# Recognition of a bacterial zinc ribbon protein by an antibody Fv

The starting design was an antibody Fv modelled against a bacterial putative zinc ribbon domain-containing protein. All structures and binding outcomes described here were computed, and none was measured.

Target sequence: MTTHDLHCDSCGMPIESGQYCAYCTDADGNLQAFDERFDRMVSWQSRQHPSAPREQLESETLAYMATMPAWRDHPRVAGRTA

Starting design: VH: QVQLQESGPGLVKPSETLSLTCTVSGFLLRHDSYHWVRQAPGKGLEWLGVINYSGSTEYNTPFTSRLTISVDTSKNQFSLKLSSVTAADTAVYYCARNRFFHPLHWGQGTLVTVSS VL: EIVLTQSPDFQSVTPKEKVTITCRASQSIEIDLHWYQQKPDQSPKLLIKHASLLASGIPSRFSGSGSGTDFTLTINSLEAEDAATYYCQQTFELPLTFGQGTKLEIK

A model of the two together, with the target as the first chain:
């Protein structure tokens, strides 16, 4: 049986256990720093939207991270509308 | 559960424009991407393109000259137009949505036949 | 673009047997590989997400494994209702791509 409805608190990816997925943690299992996670998510977005300006992808990524439990109180995203 | 439902004419004549709409039973979500995928009878699945909430699009290379995907956030709909159709465009057309690298959530599909 | 190659294209199998279907990606897609089941006249149904996570409501006889380029869908103790076409699909980058499908029939 897999645990249903568990999601990574950093990126929203489904997980079987714990608080974070493997994509959002370092080799020791600790959550990556905000800036590292932000840059990697923007890079993923650019692979999905190669025609989009980087500034747009960055803004959309900050808006998404503002909805995540791990990041919503971070200074770079605080105050954004969820 | 949020559901997606395709609608539009089931029969389109060659050289005309195939036009479909996908209605999302909840709301279009700011962080989701909205896709069209098709499957010719007896064939595999073929991704056509995607539109995000803001209207930004990406199209699969074979379709860039013929395909337009649009979104109407006030109606919770996104749409597909494929111009200059031939019999090769006969397929079941699915709308779908996802967020980032999450798997697609699919509509039921609607068959479009291109025939004289 | 990322090509997904499934094996086999077709398999006729006996109930209760174990079935293994593979999907190979032309470049690393990490774990962004999903497995779908499709029966005639139906939309694809998600079975396995992110290589190995069982989707909600899917029987435990289905499992997935792999990362990078090599992925496997396993059906332990096949049942008659498992006759369908199976697709792998990647969400690592656009264009989104699918394997060519594996048609599974019950003998």
């Amino acid at each position: 049986m897999t645990t249903h409805d568990l999601h990574c608190d950093s990126c929203g990816m489904p997980i079987e256990s714990g608080q974070y997925c493997a994509y959002c943690t370092d080799a020791d299992g600790n959550l990556q720093a905000f800036d590292e996670r932000f840059d990697r998510m923007v890079s993923w977005q650019s692979r999905q939207h190669p025609s989009a300006p980087r500034e747009q992808l960055e803004s959309e990524t900050l808006a998404y991270m503002a909805t995540m439990p791990a990041w919503r109180d971070h200074p770079r995203v605080a105050g954004r509308t969820a | 559960q949020v559901q997606l439902q395709e609608s539009g004419p089931g029969l389109v004549k060659p050289s005309e424009t195939l036009s479909l709409t996908c209605t999302v039973s909840g709301f279009l979500l700011r962080h989701d991407s909205y896709h069209w995928v098709r499957q010719a009878p007896g064939k595999g699945l073929e991704w056509l393109g995607v539109i995000n909430y803001s209207g930004s699009t990406e199209y699969n290379t074979p379709f860039t000259s013929r395909l337009t995907i649009s979104v109407d956030t006030s109606k919770n709909q996104f749409s597909l137009k494929l111009s200059s159709v031939t019999a090769a465009d006969t397929a079941v057309y699915y709308c779908a949505r996802n967020r980032f690298f999450h798997p697609l959530h699919w509509g039921q599909g609607t068959l479009v036949t291109v025939s004289s | 673009e990322i090509v997904l190659t499934q094996s086999p294209d077709f398999q006729s199998v006996t109930p209760k047997e174990k079935v293994t279907i593979t999907c190979r990606a032309s470049q690393s897609i990490e774990i962004d590989l999903h497995w779908y089941q499709q029966k005639p006249d139906q939309s694809p149904k998600l079975l396995i997400k992110h290589a190995s996570l069982l989707a909600s409501g899917i029987p435990s006889r289905f499992s997935g494994s792999g990362s990078g380029t090599d992925f496997t869908l396993t059906i332990n103790s096949l049942e008659a209702e498992d006759a369908a076409t199976y697709y792998c699909q990647q969400t690592f980058e656009l264009p989104l791509t699918f394997g060519q499908g594996t048609k599974l029939e019950i003998k």

Binder residues carry the prefix H: (heavy chain) or L: (light chain), and target residues have none. Numbering runs sequentially along each chain.

At the centre of the interface, CDR-H3 set H:Phe100 and H:Phe101 against a largely hydrophobic surface that included Met13, Met41, Trp44 and Tyr64. CDR-H2 met the target loop from His49 to Ser51, while the backbone of CDR-L3 hydrogen-bonded to the helical residues Arg47 and Gln48. CDR-L1 lay against Tyr23, CDR-L2 around Pro14, and CDR-H1 against Ala63 and Tyr64.

Each variant was made from the best design so far, and its substitutions were carried forward only if predicted binding improved.

## 1. H:E58H, L:L53N and L:F92H

Under these substitutions, interaction with the target was predicted to be disfavoured relative to the starting design. H:Glu58 in CDR-H2 had rested against His49 and Pro50 and hydrogen-bonded to Ser51, while L:Leu53 had touched Glu16 and L:Phe92 had lain along Arg47. The variant could not be placed reliably, and the loss could not be assigned to any one change.

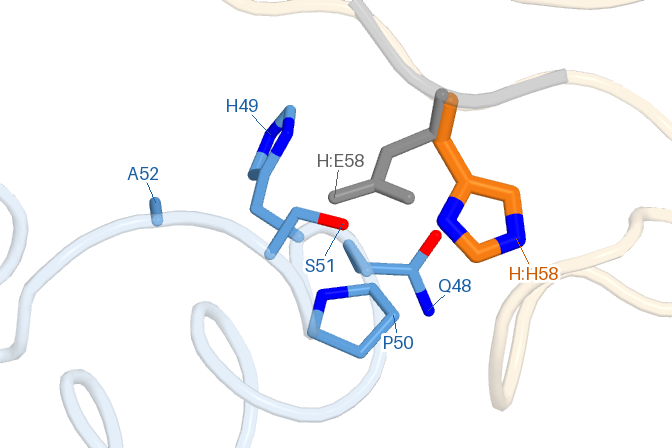
H:E58H laid onto the earlier design's pose, with the old side chain in gray, the new one in orange and target residues Gln48 to Ala52 in blue. Only one of the repeated predictions is pictured each time, with dashes for its possible hydrogen bonds; only those that persist from model to model count as bonds in the text.

## 2. H:S54G, H:E58R and L:S52N

Carrying these substitutions, the binder was impaired in predicted binding. H:Ser54 had only grazed Gln56 and Glu60, and L:Ser52 had made no lasting contact. No dependable pose emerged, but H:E58R was the likeliest cause, since it replaced a hydrogen-bond acceptor beside Ser51 with a longer, positively charged donor.

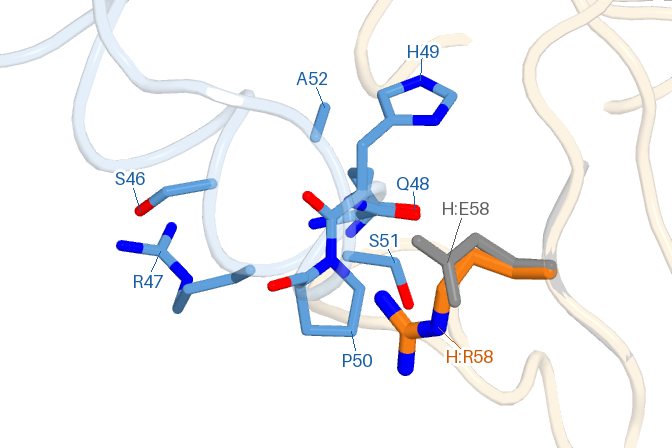
H:E58R laid onto the earlier design's pose, beside target residues Ser46 to Ala52.

## 3. H:S33G and H:R99L

The computed effect of this pair on binding was about neutral. H:Ser33 in CDR-H1 had brushed His49, a marginal contact that glycine gave up. In CDR-H3, leucine lay against Tyr64 as H:Arg99 had, which suggested that this contact needed no positive charge.

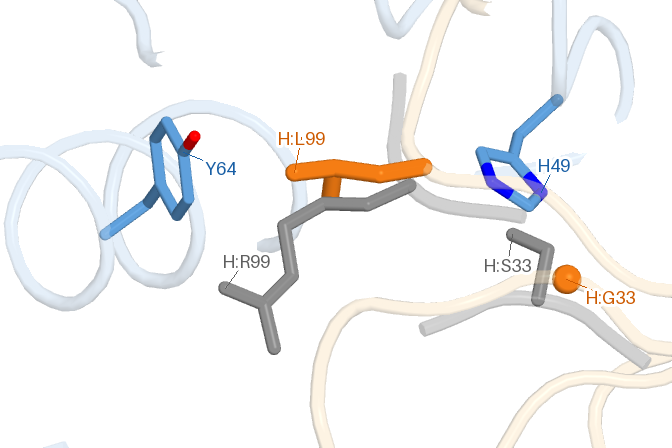
H:R99L and H:S33G with target residues His49 and Tyr64.

## 4. L:E30D

With L:E30D, the modelled interaction was essentially unaffected. Glutamate and aspartate at this CDR-L1 position both merely skimmed Tyr23. Shortening the side chain by a methylene group preserved its charge and apparently disturbed little.

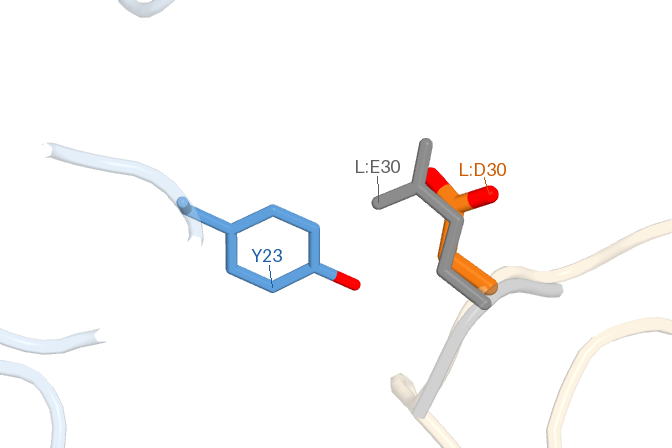
L:E30D beside target residue Tyr23.

## 5. L:D32I

The binder carrying L:D32I was about unchanged in predicted binding. L:Asp32 in CDR-L1 had made glancing contact with Tyr23 and Trp44, and isoleucine engaged neither consistently. The short carboxylate seemed to contribute little, and a branched hydrocarbon offered nothing more despite the aromatic rings nearby.

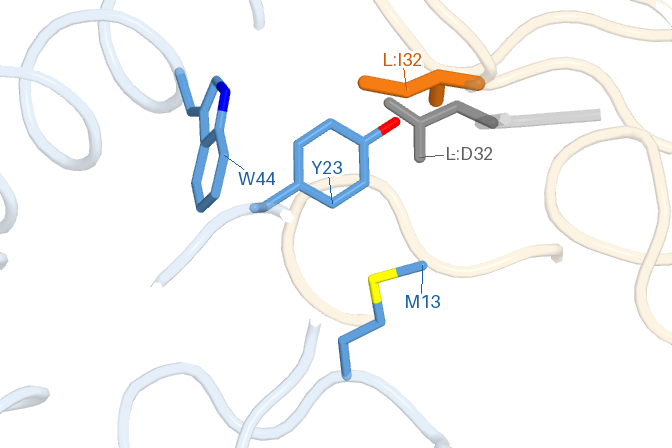
L:D32I with target residues Met13, Tyr23 and Trp44.

## 6. L:F92L and L:L94E

The effect of these CDR-L3 substitutions on predicted binding was detrimental. L:Phe92 and L:Leu94 had lain against Arg47 and Gln48, respectively, while their backbones hydrogen-bonded to that part of the helix. Losing the aromatic face or adding a charge may have unsettled this arrangement, but the variant's pose was too uncertain to tell.

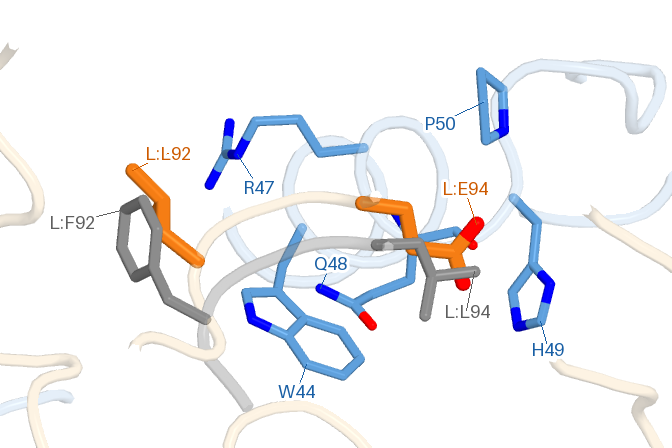
L:L94E and L:F92L near target residues Trp44, Arg47 and Gln48.

## 7. H:E58S

Under H:E58S alone, interaction was predicted to be disfavoured, and the starting design remained the best so far. Although no reliable pose was obtained, the single substitution showed that H:Glu58 mattered in its own right. Serine, short and uncharged, probably could not reproduce the hydrogen bonds to Ser51 or the packing along His49 and Pro50.

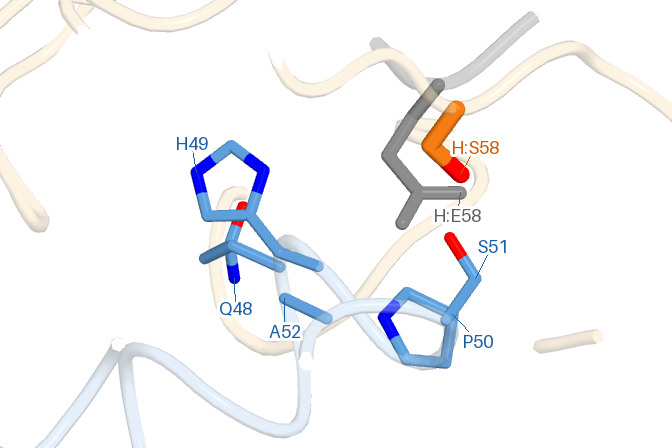
H:E58S beside target residues His49, Pro50 and Ser51.

## 8. H:N52H, H:F101Y and L:D32E

Carrying these substitutions, the binder was greatly improved in predicted binding and became the best design so far. H:Tyr101 kept the contacts of phenylalanine with Cys11, Met13, Tyr23 and Trp44, added Met41, and hydrogen-bonded to Arg37. L:Glu32 packed against Tyr23 and hydrogen-bonded to Trp44, which aspartate had scarcely reached. H:His52 in CDR-H2 settled against His49, where asparagine had made only faint contact.

The added hydroxyl and the longer acid plausibly reached polar partners around the hydrophobic surface, although this variant could not apportion the gain. All three substitutions were carried forward.

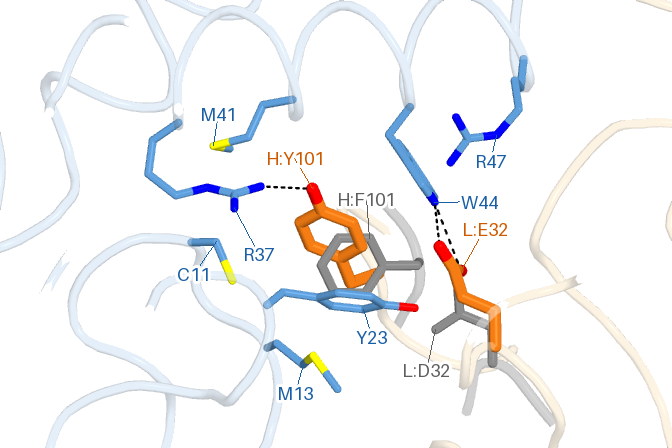
H:F101Y and L:D32E among target residues Met13, Tyr23, Arg37, Met41 and Trp44.

## 9. H:E58D and H:Y101A

The computed effect of this pair on binding was severely detrimental. H:Asp58 kept the negative charge and the contact with Pro50, but lost His49 and the hydrogen bonds to Ser51. H:Ala101 only grazed Met13 and Trp44, forfeiting the broad packing of tyrosine and its bond to Arg37. Both side chains appeared too short for their sites, though their separate costs were unresolved.

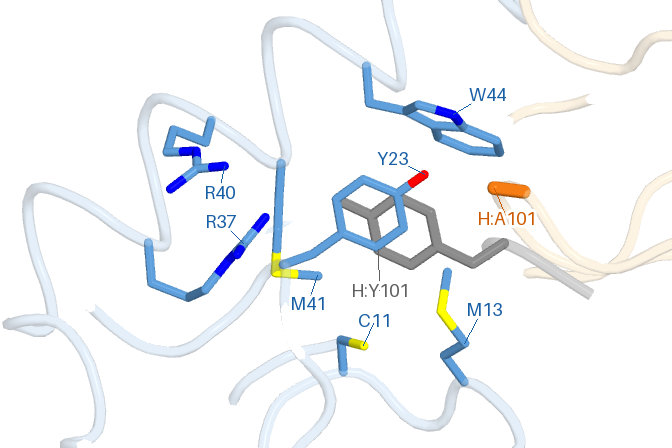
H:Y101A with target residues Cys11, Met13, Tyr23, Arg37, Met41 and Trp44.

## 10. H:N98R

With H:N98R, the modelled interaction was favoured, and the variant became the best design so far. H:Asn98 in CDR-H3 had had no steady partner on the target, whereas arginine lay against Trp44 and hydrogen-bonded to Gln48. Its length probably bridged a gap, delivering a flat, cationic guanidinium group suited both to an indole ring and to an amide oxygen.

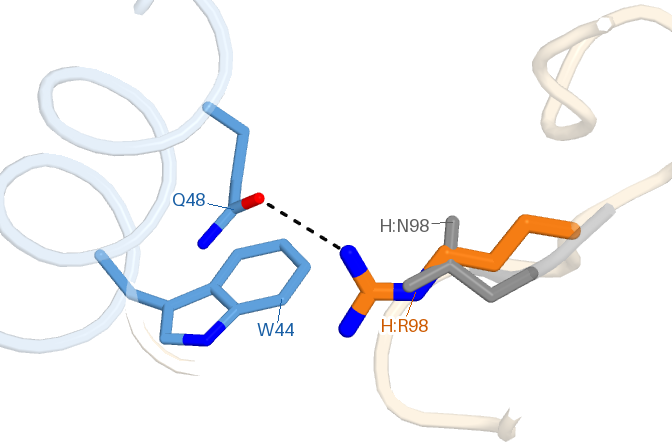
H:N98R with target residues Trp44 and Gln48.

## 11. H:S54Y, H:F100S and L:L53H

The binder bearing these substitutions was impaired in predicted binding. H:Phe100 had contacted Met41, Trp44, Gln45 and Tyr64, and serine retained only Tyr64, albeit with a hydrogen bond. L:His53 kept the contact with Glu16 but lost the one that leucine had by then made with Pro14, and H:Tyr54 found no lasting partner. Reduced nonpolar packing at H:100, L:53 or both was a plausible explanation.

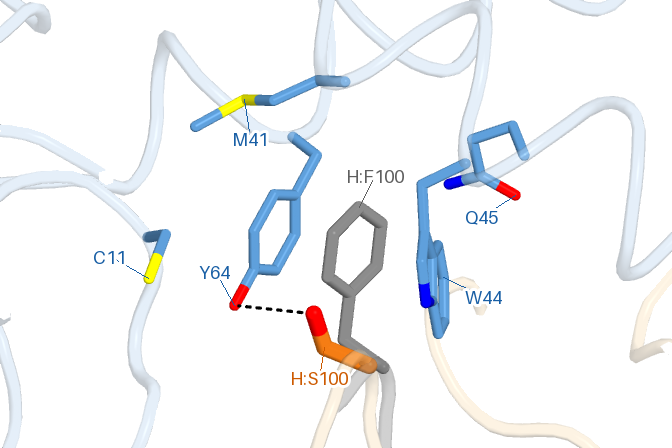
H:F100S with target residues Met41, Trp44, Gln45 and Tyr64.

## 12. H:H52N

The effect of the reversion H:H52N on predicted binding was roughly neutral, and histidine was retained. Both residues hydrogen-bonded to His49 in this background, although only histidine also packed against it. The ring thus seemed dispensable, pointing to H:F101Y, L:D32E or both as the main source of the gain in variant 8.

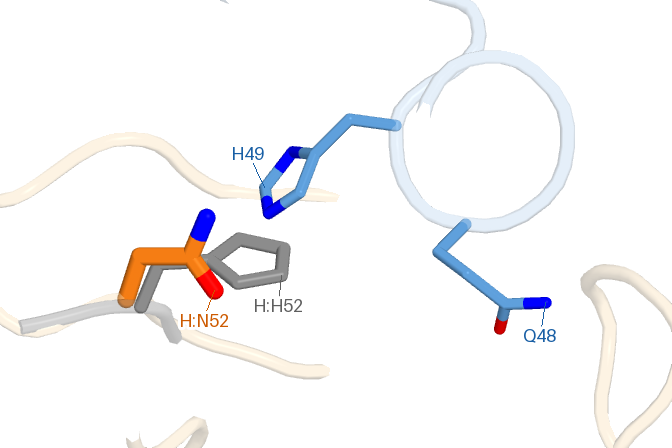
H:H52N beside target residues Gln48 and His49.

## 13. H:Y101R, L:I31L and L:L94E

Under these substitutions, interaction was predicted to be disfavoured. In the best design so far, H:Tyr101 lay against Cys11 and Trp44. Arginine contacted Tyr23 and Trp44 but brought its positive charge close to Arg37 and Arg47. L:Leu31 still touched Tyr23, and L:Glu94 preserved the backbone bond to Arg47 and the contact with Gln48. Elsewhere, H:Phe100 exchanged Gln45 for Cys11, and L:His50 gained a hydrogen bond to Tyr23.

Repulsion at H:101 was the most evident liability, but L:L94E, also present in variant 6, could have contributed.

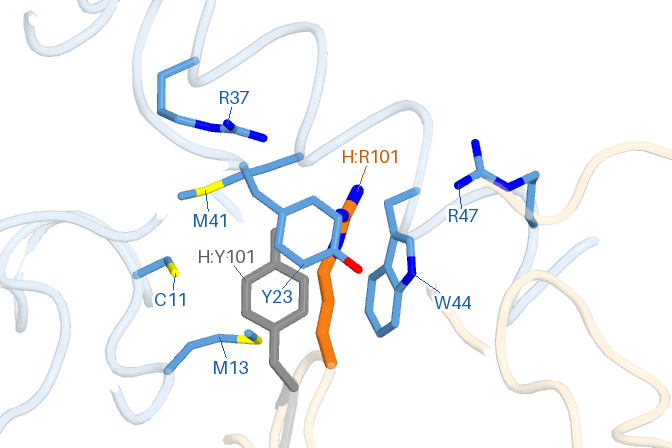
H:Y101R among target residues Tyr23, Arg37, Trp44 and Arg47.

## 14. H:R98Y, H:Y101W and L:F92D

Carrying this set, the binder was severely impaired in predicted binding. It lost the arginine that had engaged Trp44 and Gln48, took a bulkier ring at H:101, and exchanged the phenyl group beside Arg47 for a short acid. Variant 10 suggested that removing H:Arg98 was costly, but without a trustworthy pose the new contacts could offer no explanation.

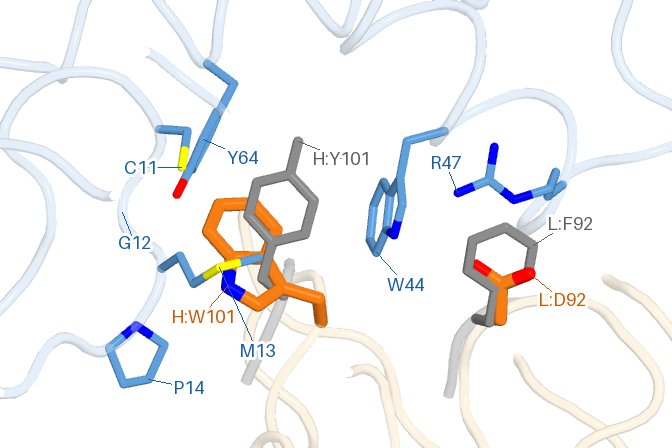
H:Y101W and L:F92D laid onto the earlier design's pose, near target residues Cys11, Met13, Trp44 and Arg47.

## 15. H:E58R

The computed effect of H:E58R alone on binding was strongly detrimental. Arginine touched only Pro50, losing the contact with His49 and the hydrogen bonds to Ser51. The change also spread: H:His31 lost Ala63 and H:His102 lost Pro14, while H:Ser54 gained a hydrogen bond to Gln56 and H:Arg99 a contact with Tyr64. Every replacement at H:58 was consistent with a target loop that preferred an acceptor with the reach of glutamate.

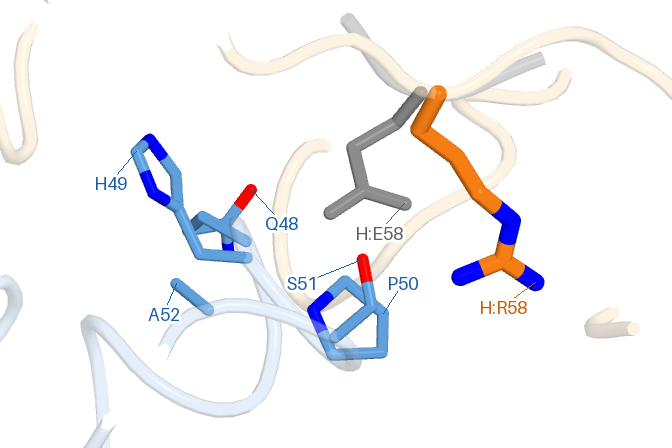
H:E58R beside target residues His49, Pro50 and Ser51.

## 16. H:F100P and L:E93Q

With this pair, the modelled interaction was favoured, and both substitutions were kept. H:Pro100 held on to Trp44 and Tyr64 but gave up Met41 and Gln45, while the neighbouring H:Tyr101 gained contact with Tyr64. L:Gln93 lay against Arg47 as glutamate had.

The contacts alone did not explain the gain. Unlike serine in variant 11, proline offered a nonpolar ring and may have held CDR-H3 in a suitable shape, but its effect was not separated from the removal of charge at L:93.

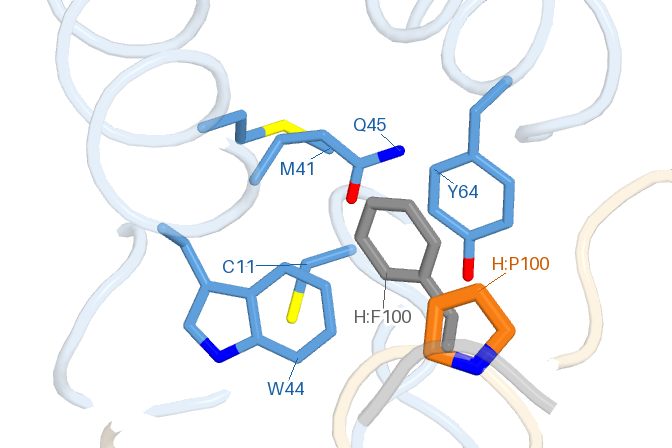
H:F100P with target residues Met41, Trp44, Gln45 and Tyr64.

## The final design and the target's preferences

Variant 16 was the best design overall, with a confidently modelled interface and far better predicted binding than the start. It carried H:N52H, H:N98R, H:F100P, H:F101Y, L:D32E and L:E93Q.

Final design: VH: QVQLQESGPGLVKPSETLSLTCTVSGFLLRHDSYHWVRQAPGKGLEWLGVIHYSGSTEYNTPFTSRLTISVDTSKNQFSLKLSSVTAADTAVYYCARRRPYHPLHWGQGTLVTVSS VL: EIVLTQSPDFQSVTPKEKVTITCRASQSIEIELHWYQQKPDQSPKLLIKHASLLASGIPSRFSGSGSGTDFTLTINSLEAEDAATYYCQQTFQLPLTFGQGTKLEIK

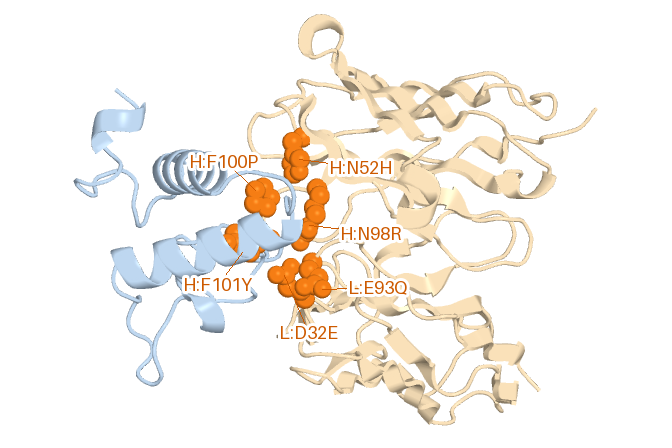
The whole final complex, with the target in pale blue, the binder in pale orange and the side chains that differ from the start as orange spheres.

The predictions favoured a binder that surrounded Trp44. This meant a long cationic donor at H:98 that also reached Gln48, a nonpolar ring at H:100 against Tyr64, and tyrosine at H:101 across Cys11, Met13 and Met41, accompanied by glutamate at L:32 to hydrogen-bond to the tryptophan. The bond from H:Tyr101 to Arg37 was absent from the final model, so packing appeared to be its more durable role.

Around this centre, the clearest preference was for glutamate at H:58, hydrogen-bonded to Ser51. The CDR-L3 backbone held Arg47 and Gln48, with hydrophobic side chains retained at L:92 and L:94. H:His102 bonded to the backbone of Gly12 and joined L:Lys49, L:His50 and L:Leu53 around Pro14. Positions H:33, H:52, H:99 and L:30 tolerated the substitutions tried.

The predictions argued most firmly against replacing H:Glu58. On the weaker evidence of combined substitutions, they also disfavoured a very small, cationic or oversized residue at H:101, a small polar one at H:100, and acids at L:92 or L:94.